The nanobody covers a largely nonpolar surface on a DUF5615 domain-containing protein from Chloroflexota. A helix rich in alanine and valine forms its middle, with a second helix alongside and charged residues around the rim.

Target sequence: MRLLIDEMWPRFVAQALRERGHDVVSVAERHDLRTRPDAVILAAAVAEGRVVVTENAKDFRPMAQAELRAGRPYPACIFTDDQTWLRTRSGARAGGRLVTALDALLTSGEDVEGELWLSPID

Starting nanobody: EVQLVESGGGLVQAGGSLRLSCVASGIITDNNPLAWYRQPPGNERDWVATIYGSIIAYADSVKGRFTVSRDNAKNTLYLQMNSLEPEDTATYYCWDYLRRIWGQGTLVTVSS

Numbering is sequential along each chain, not by an antibody scheme, and all substitutions are in the binder. The structures are predictions, and the outcomes come from computed interface scores, not from measurements.

At the start, binder Pro33, Tyr52, Tyr97 and Leu98 cover the target's central helix from Ala43 to Ala47, while framework Trp47 rests on target Arg36, Pro37 and Val40. At the rim, binder Asp30 and Arg100 form salt bridges with target Arg72 and Glu48.

## Step 1: positions 53 and 100

Changing glycine 53 to threonine (CDR2) and arginine 100 to histidine (CDR3) is far inferior by the score. Gly53 only grazes target Glu67 and Arg72, and the variant has no reliable pose. Threonine may strain the loop, while mostly neutral histidine is a poor replacement in the salt bridge to target Glu48.

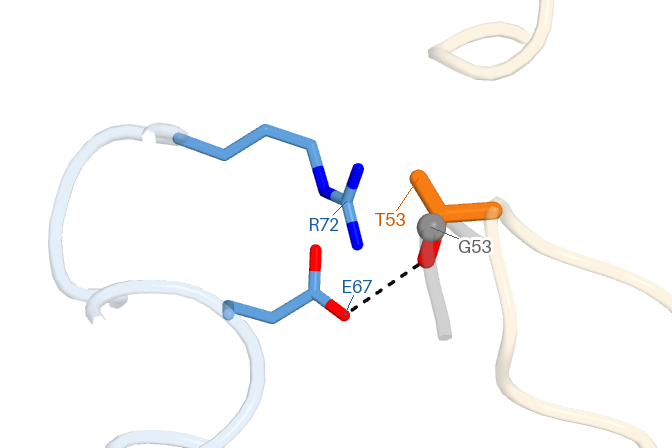
Glycine 53 to threonine near target Glu67 and Arg72, with the old side chain gray, the new one orange and target residues blue. Throughout, dashed lines are the polar contacts of just the one model drawn; some don't hold up in repeat predictions, and the text doesn't count them.

## Step 2: positions 55 and 98

Isoleucine 55 to alanine (CDR2) with leucine 98 to isoleucine (CDR3) scores as greatly inferior. Ile55 lies against target Ala39, Met63 and Glu67, and Leu98 against target Ala47. No dependable pose emerges, possibly because alanine is too short to touch both helices.

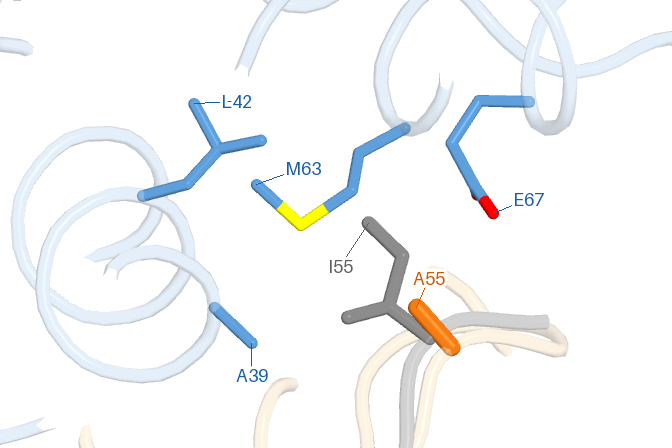
Isoleucine 55 to alanine, laid onto the earlier pose, with target Ala39, Met63 and Glu67.

## Step 3: position 97

On its own, tyrosine 97 to lysine (CDR3) is far inferior by the score. The ring covers target Ala44 and Ala47, whereas the lysine variant cannot be placed reliably. These methyl groups probably suit a flat ring better than a flexible, charged chain.

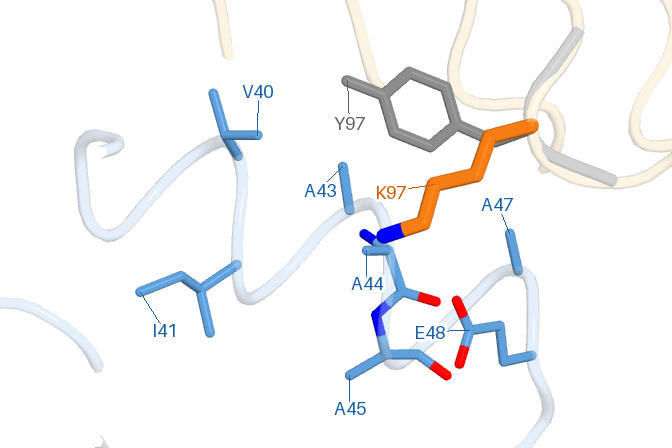
Tyrosine 97 to lysine, laid onto the earlier pose, with target Val40, Ala44 and Ala47.

## Step 4: positions 52 and 55

Tyrosine 52 to arginine and isoleucine 55 to valine, both in CDR2, score about level with the running best. The pose shifts, however: Arg52 leaves target Ala43 and Val46 for Thr107, and Val55 has no lasting contact. The tie therefore says little about their fit at the original site, and neither is kept.

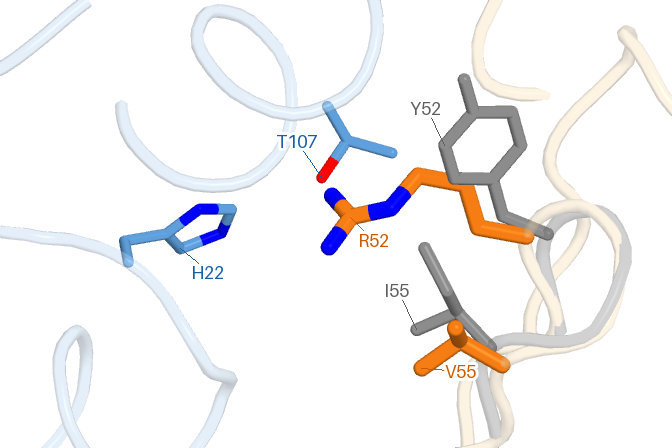
Tyrosine 52 to arginine and isoleucine 55 to valine, with the old binder laid onto the new pose, near target His22 and Thr107.

## Step 5: positions 50 and 55

By the score, threonine 50 to methionine (CDR2) with isoleucine 55 to phenylalanine is much inferior. Thr50 just brushes target Val40 and Ala43, while Ile55 already spans the two helices. The prediction settles on no clear pose, and either larger side chain could crowd the interface.

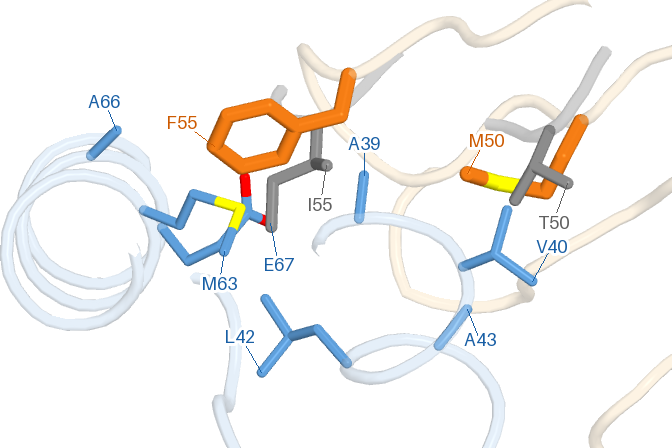
Threonine 50 to methionine and isoleucine 55 to phenylalanine, with target Ala39, Val40, Ala43 and Met63.

## Step 6: positions 33 and 54

Proline 33 to lysine (CDR1) with serine 54 to tryptophan (CDR2) also scores as far inferior. Pro33 sits on target Ala43 and Ala47, and Ser54 hydrogen-bonds to target Glu67. The variant's placement is uncertain, perhaps through charge on the nonpolar helix or bulk beside the glutamate.

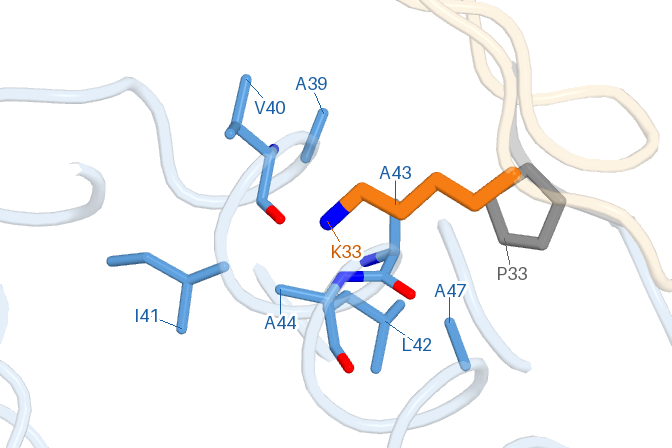
Proline 33 to lysine, laid onto the earlier pose, with target Ala43 and Ala47.

## Step 7: position 97

Tyrosine 97 to histidine is inferior by a wide margin in the score, and yields no reliable pose. Histidine retains a ring, but a smaller, more polar one that may cover target Ala44 and Ala47 poorly.

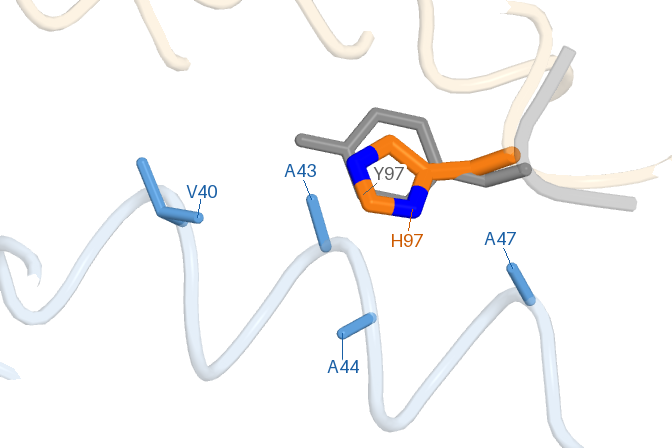
Tyrosine 97 to histidine, with target Val40, Ala43, Ala44 and Ala47.

## Step 8: positions 31 and 54

Asparagine 31 to isoleucine (CDR1) with serine 54 to arginine is inferior by the score. Ile31 rests on target Pro73, which the asparagine only skims. Arg54, though, loses the hydrogen bonds to target Glu67 and brings positive charge near target Arg72, which plausibly outweighs that packing.

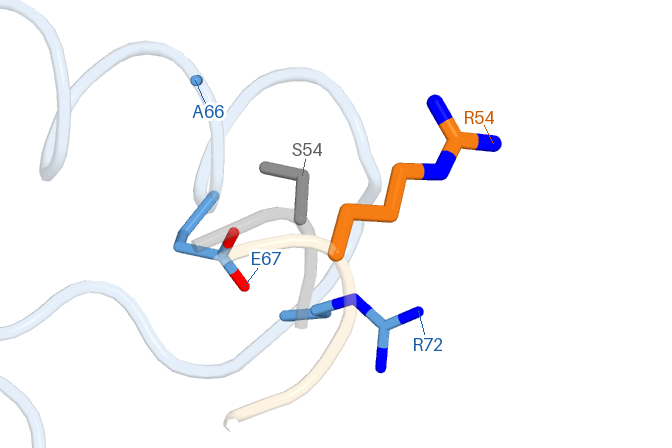
Serine 54 to arginine, with target Ala66, Glu67 and Arg72.

## Step 9: position 52

Tyrosine 52 to leucine is superior by the score and becomes the running best. Both residues touch target Ala43 and Val46, so the contacts alone do not explain the gain. A compact aliphatic side chain may simply fit this nonpolar spot more comfortably.

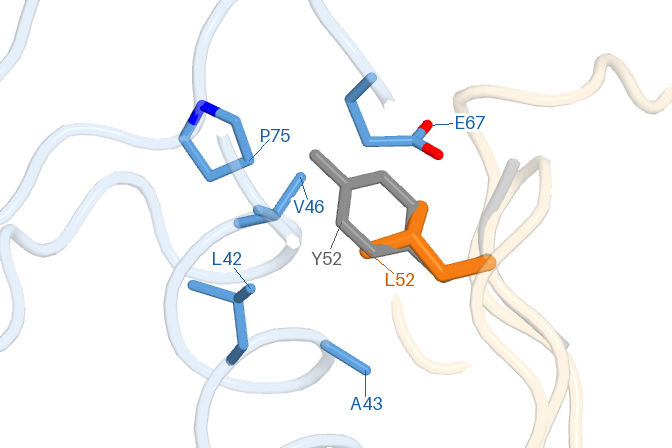
Tyrosine 52 to leucine, with target Leu42, Ala43 and Val46.

## Step 10: positions 30 and 54

Aspartate 30 to asparagine (CDR1) with serine 54 to threonine scores as inferior to the running best. Asn30 still touches target Arg72 but gives up the salt bridge, while Thr54 preserves both hydrogen bonds to target Glu67. The lost charge or the added methyl group could be responsible.

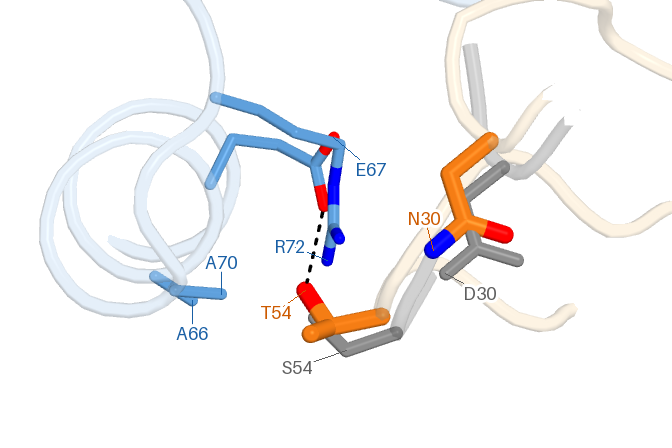
Aspartate 30 to asparagine and serine 54 to threonine, with target Glu67 and Arg72.

## Step 11: positions 30 and 98

Aspartate 30 to serine with leucine 98 to proline is inferior by the score. Short, neutral Ser30 loses its hold on target Arg72, while Pro98 stays on target Ala47. Binder Thr50 and Leu52 pick up target Val40 and Leu42, respectively, apparently without making up for the lost contact or a stiffer CDR3.

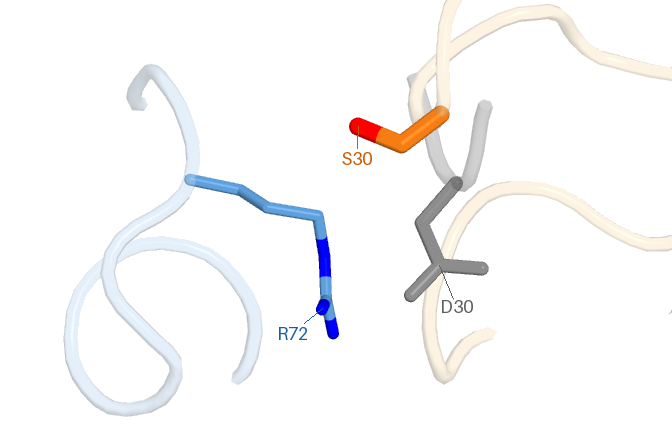
Aspartate 30 to serine, with target Arg72.

## Step 12: positions 30 and 31

The score rates aspartate 30 to glutamate with asparagine 31 to arginine as superior, and both are carried forward. Glu30 lies against target Arg72 without the former salt bridge, and Arg31 touches target Pro73, as Asn31 does in the preceding running best. The contacts offer no clear explanation, although they suggest that the salt bridge itself is dispensable.

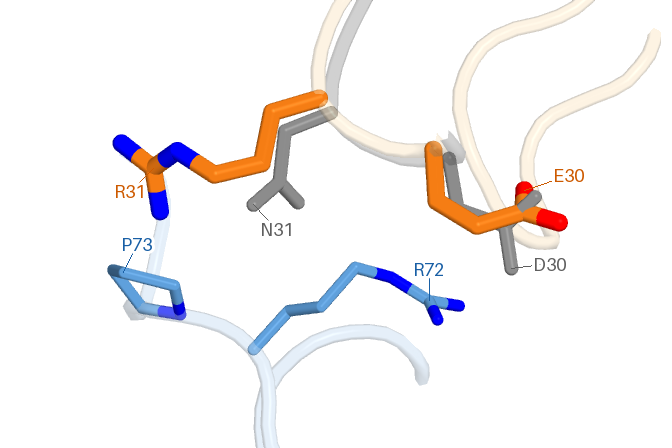
Aspartate 30 to glutamate and asparagine 31 to arginine, with target Arg72 and Pro73.

## Step 13: position 55

Isoleucine 55 to arginine alone is far inferior by the score, with no trustworthy pose. Although target Glu67 offers an opposite charge, the isoleucine also contacts target Ala39 and Met63. The site seems to call for nonpolar packing of the right size.

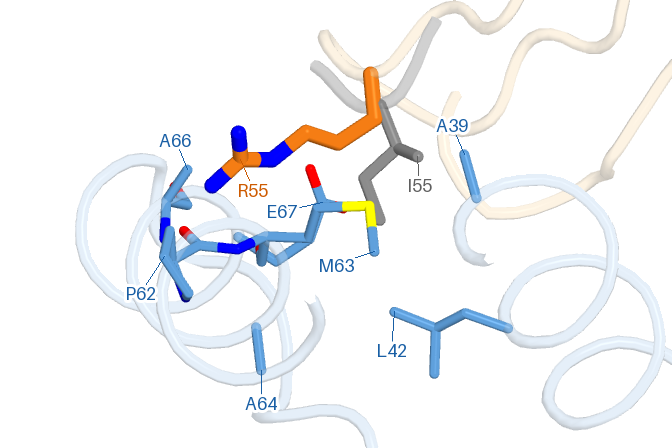
Isoleucine 55 to arginine, laid onto the earlier pose, with target Ala39, Met63 and Glu67.

## Step 14: positions 53 and 97

Glycine 53 to lysine with tyrosine 97 to leucine scores as greatly inferior, and the binder cannot be placed with confidence. Lysine adds bulk and charge where glycine grazes target Glu67 and Arg72. Leucine removes the ring that now rests on target Ala44. Either could be the cause.

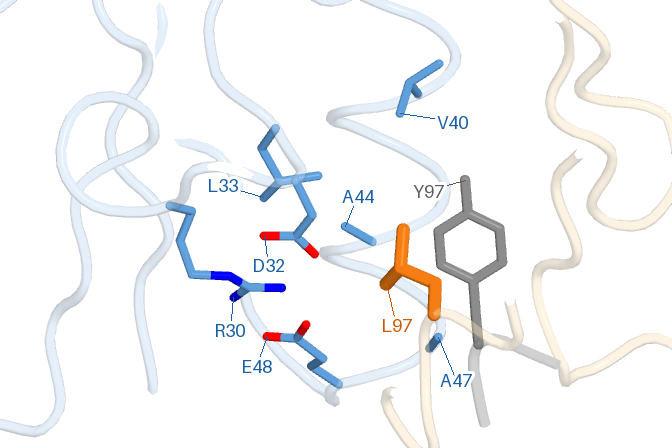
Tyrosine 97 to leucine, with target Val40, Ala44 and Ala47.

## Step 15: positions 54 and 98

Serine 54 to glycine with leucine 98 to phenylalanine is superior by the score, making a new running best. Gly54 keeps the backbone hydrogen bond to target Glu67, so the serine hydroxyl appears unnecessary. Phe98 lies on target Ala47, which Leu98 by now hardly reaches.

Binder Glu30, Pro33 and Thr50 gain target Pro73, Val46 and Val40, respectively, while binder Arg31 leaves Pro73 and Leu52 leaves Ala43. A more flexible loop, a broader side chain, or both may reseat the binder.

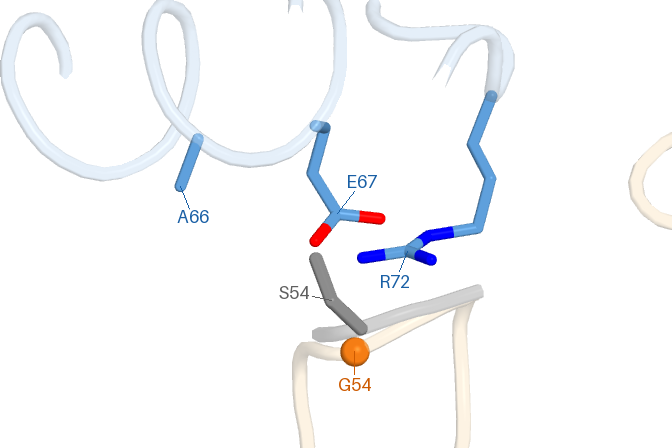
Serine 54 to glycine, with target Ala66, Glu67 and Arg72.

## Step 16: positions 52 and 53

Leucine 52 to isoleucine with glycine 53 to alanine is far inferior by the score. Leu52 contacts target Leu42 and Val46, and even these modest changes leave no reliable pose. Branching nearer the backbone may spoil that fit, or position 53 may have no room for a side chain.

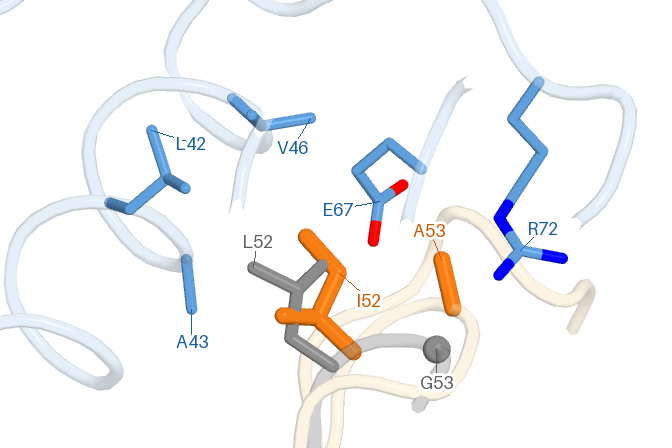
Leucine 52 to isoleucine and glycine 53 to alanine, with target Leu42, Val46, Glu67 and Arg72.

## Step 17: positions 57 and 97

Alanine 57 to serine (CDR2) with tyrosine 97 to phenylalanine scores as much inferior. Ser57 loses alanine's packing on target Pro37 and only brushes Ala39. Phe97 touches target Val40, Ala43 and Ala44, where the tyrosine now touches just Ala43.

Binder Arg31 regains target Pro73, but binder Glu30, Thr50 and Ile55 lose target Pro73, Val40 and Ala39, respectively. Those losses may outweigh the ring's wider contact, and the two substitutions cannot be judged separately.

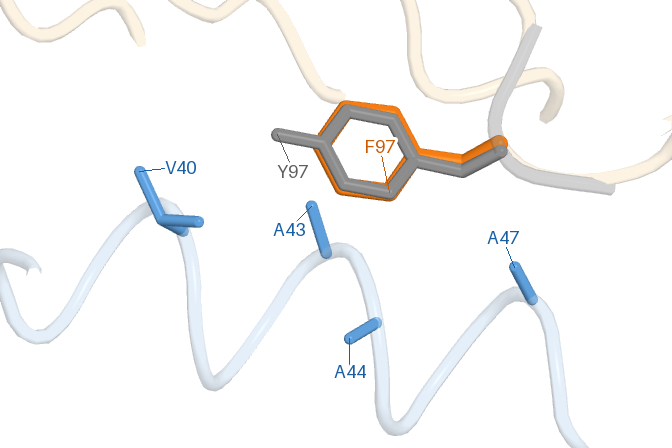
Tyrosine 97 to phenylalanine, with target Val40, Ala43, Ala44 and Ala47.

## What the predictions favor

The best design overall comes from step 15 and is far superior to the start by the score, with a confidently predicted interface. It carries Glu30, Arg31, Leu52, Gly54 and Phe98.

Final nanobody: EVQLVESGGGLVQAGGSLRLSCVASGIITERNPLAWYRQPPGNERDWVATILGGIIAYADSVKGRFTVSRDNAKNTLYLQMNSLEPEDTATYYCWDYFRRIWGQGTLVTVSS

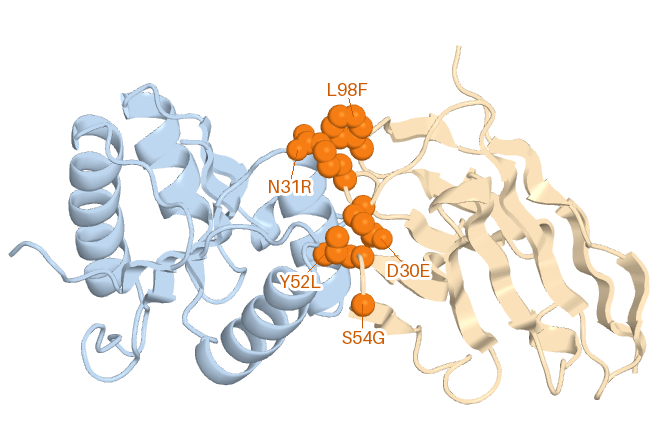
The final complex, with the target pale blue, the binder pale orange and side chains that differ from the start as orange spheres.

The predictions favor close nonpolar packing over the target's central helix: binder Pro33, Tyr97 and Phe98 around Ala43 and Ala47, and Leu52 on Leu42 and Val46. Binder Ile55 spans target Ala39, Met63, Glu67 and Tyr74, while Trp47, Thr50 and Ala57 cover the region of target Pro37 and Val40.

At the rim, they favor an acidic residue at binder position 30 beside target Arg72, and glycines at 53 and 54, the latter bonding to target Glu67 through its backbone. Binder Arg100 keeps its salt bridge to target Glu48 despite nearby target Arg30.

They argue against charge at 55 and against lysine or histidine at 97. Paired substitutions also suggest avoiding any side chain at 53, bulk at 54, a neutral residue at 30, and replacement of Pro33.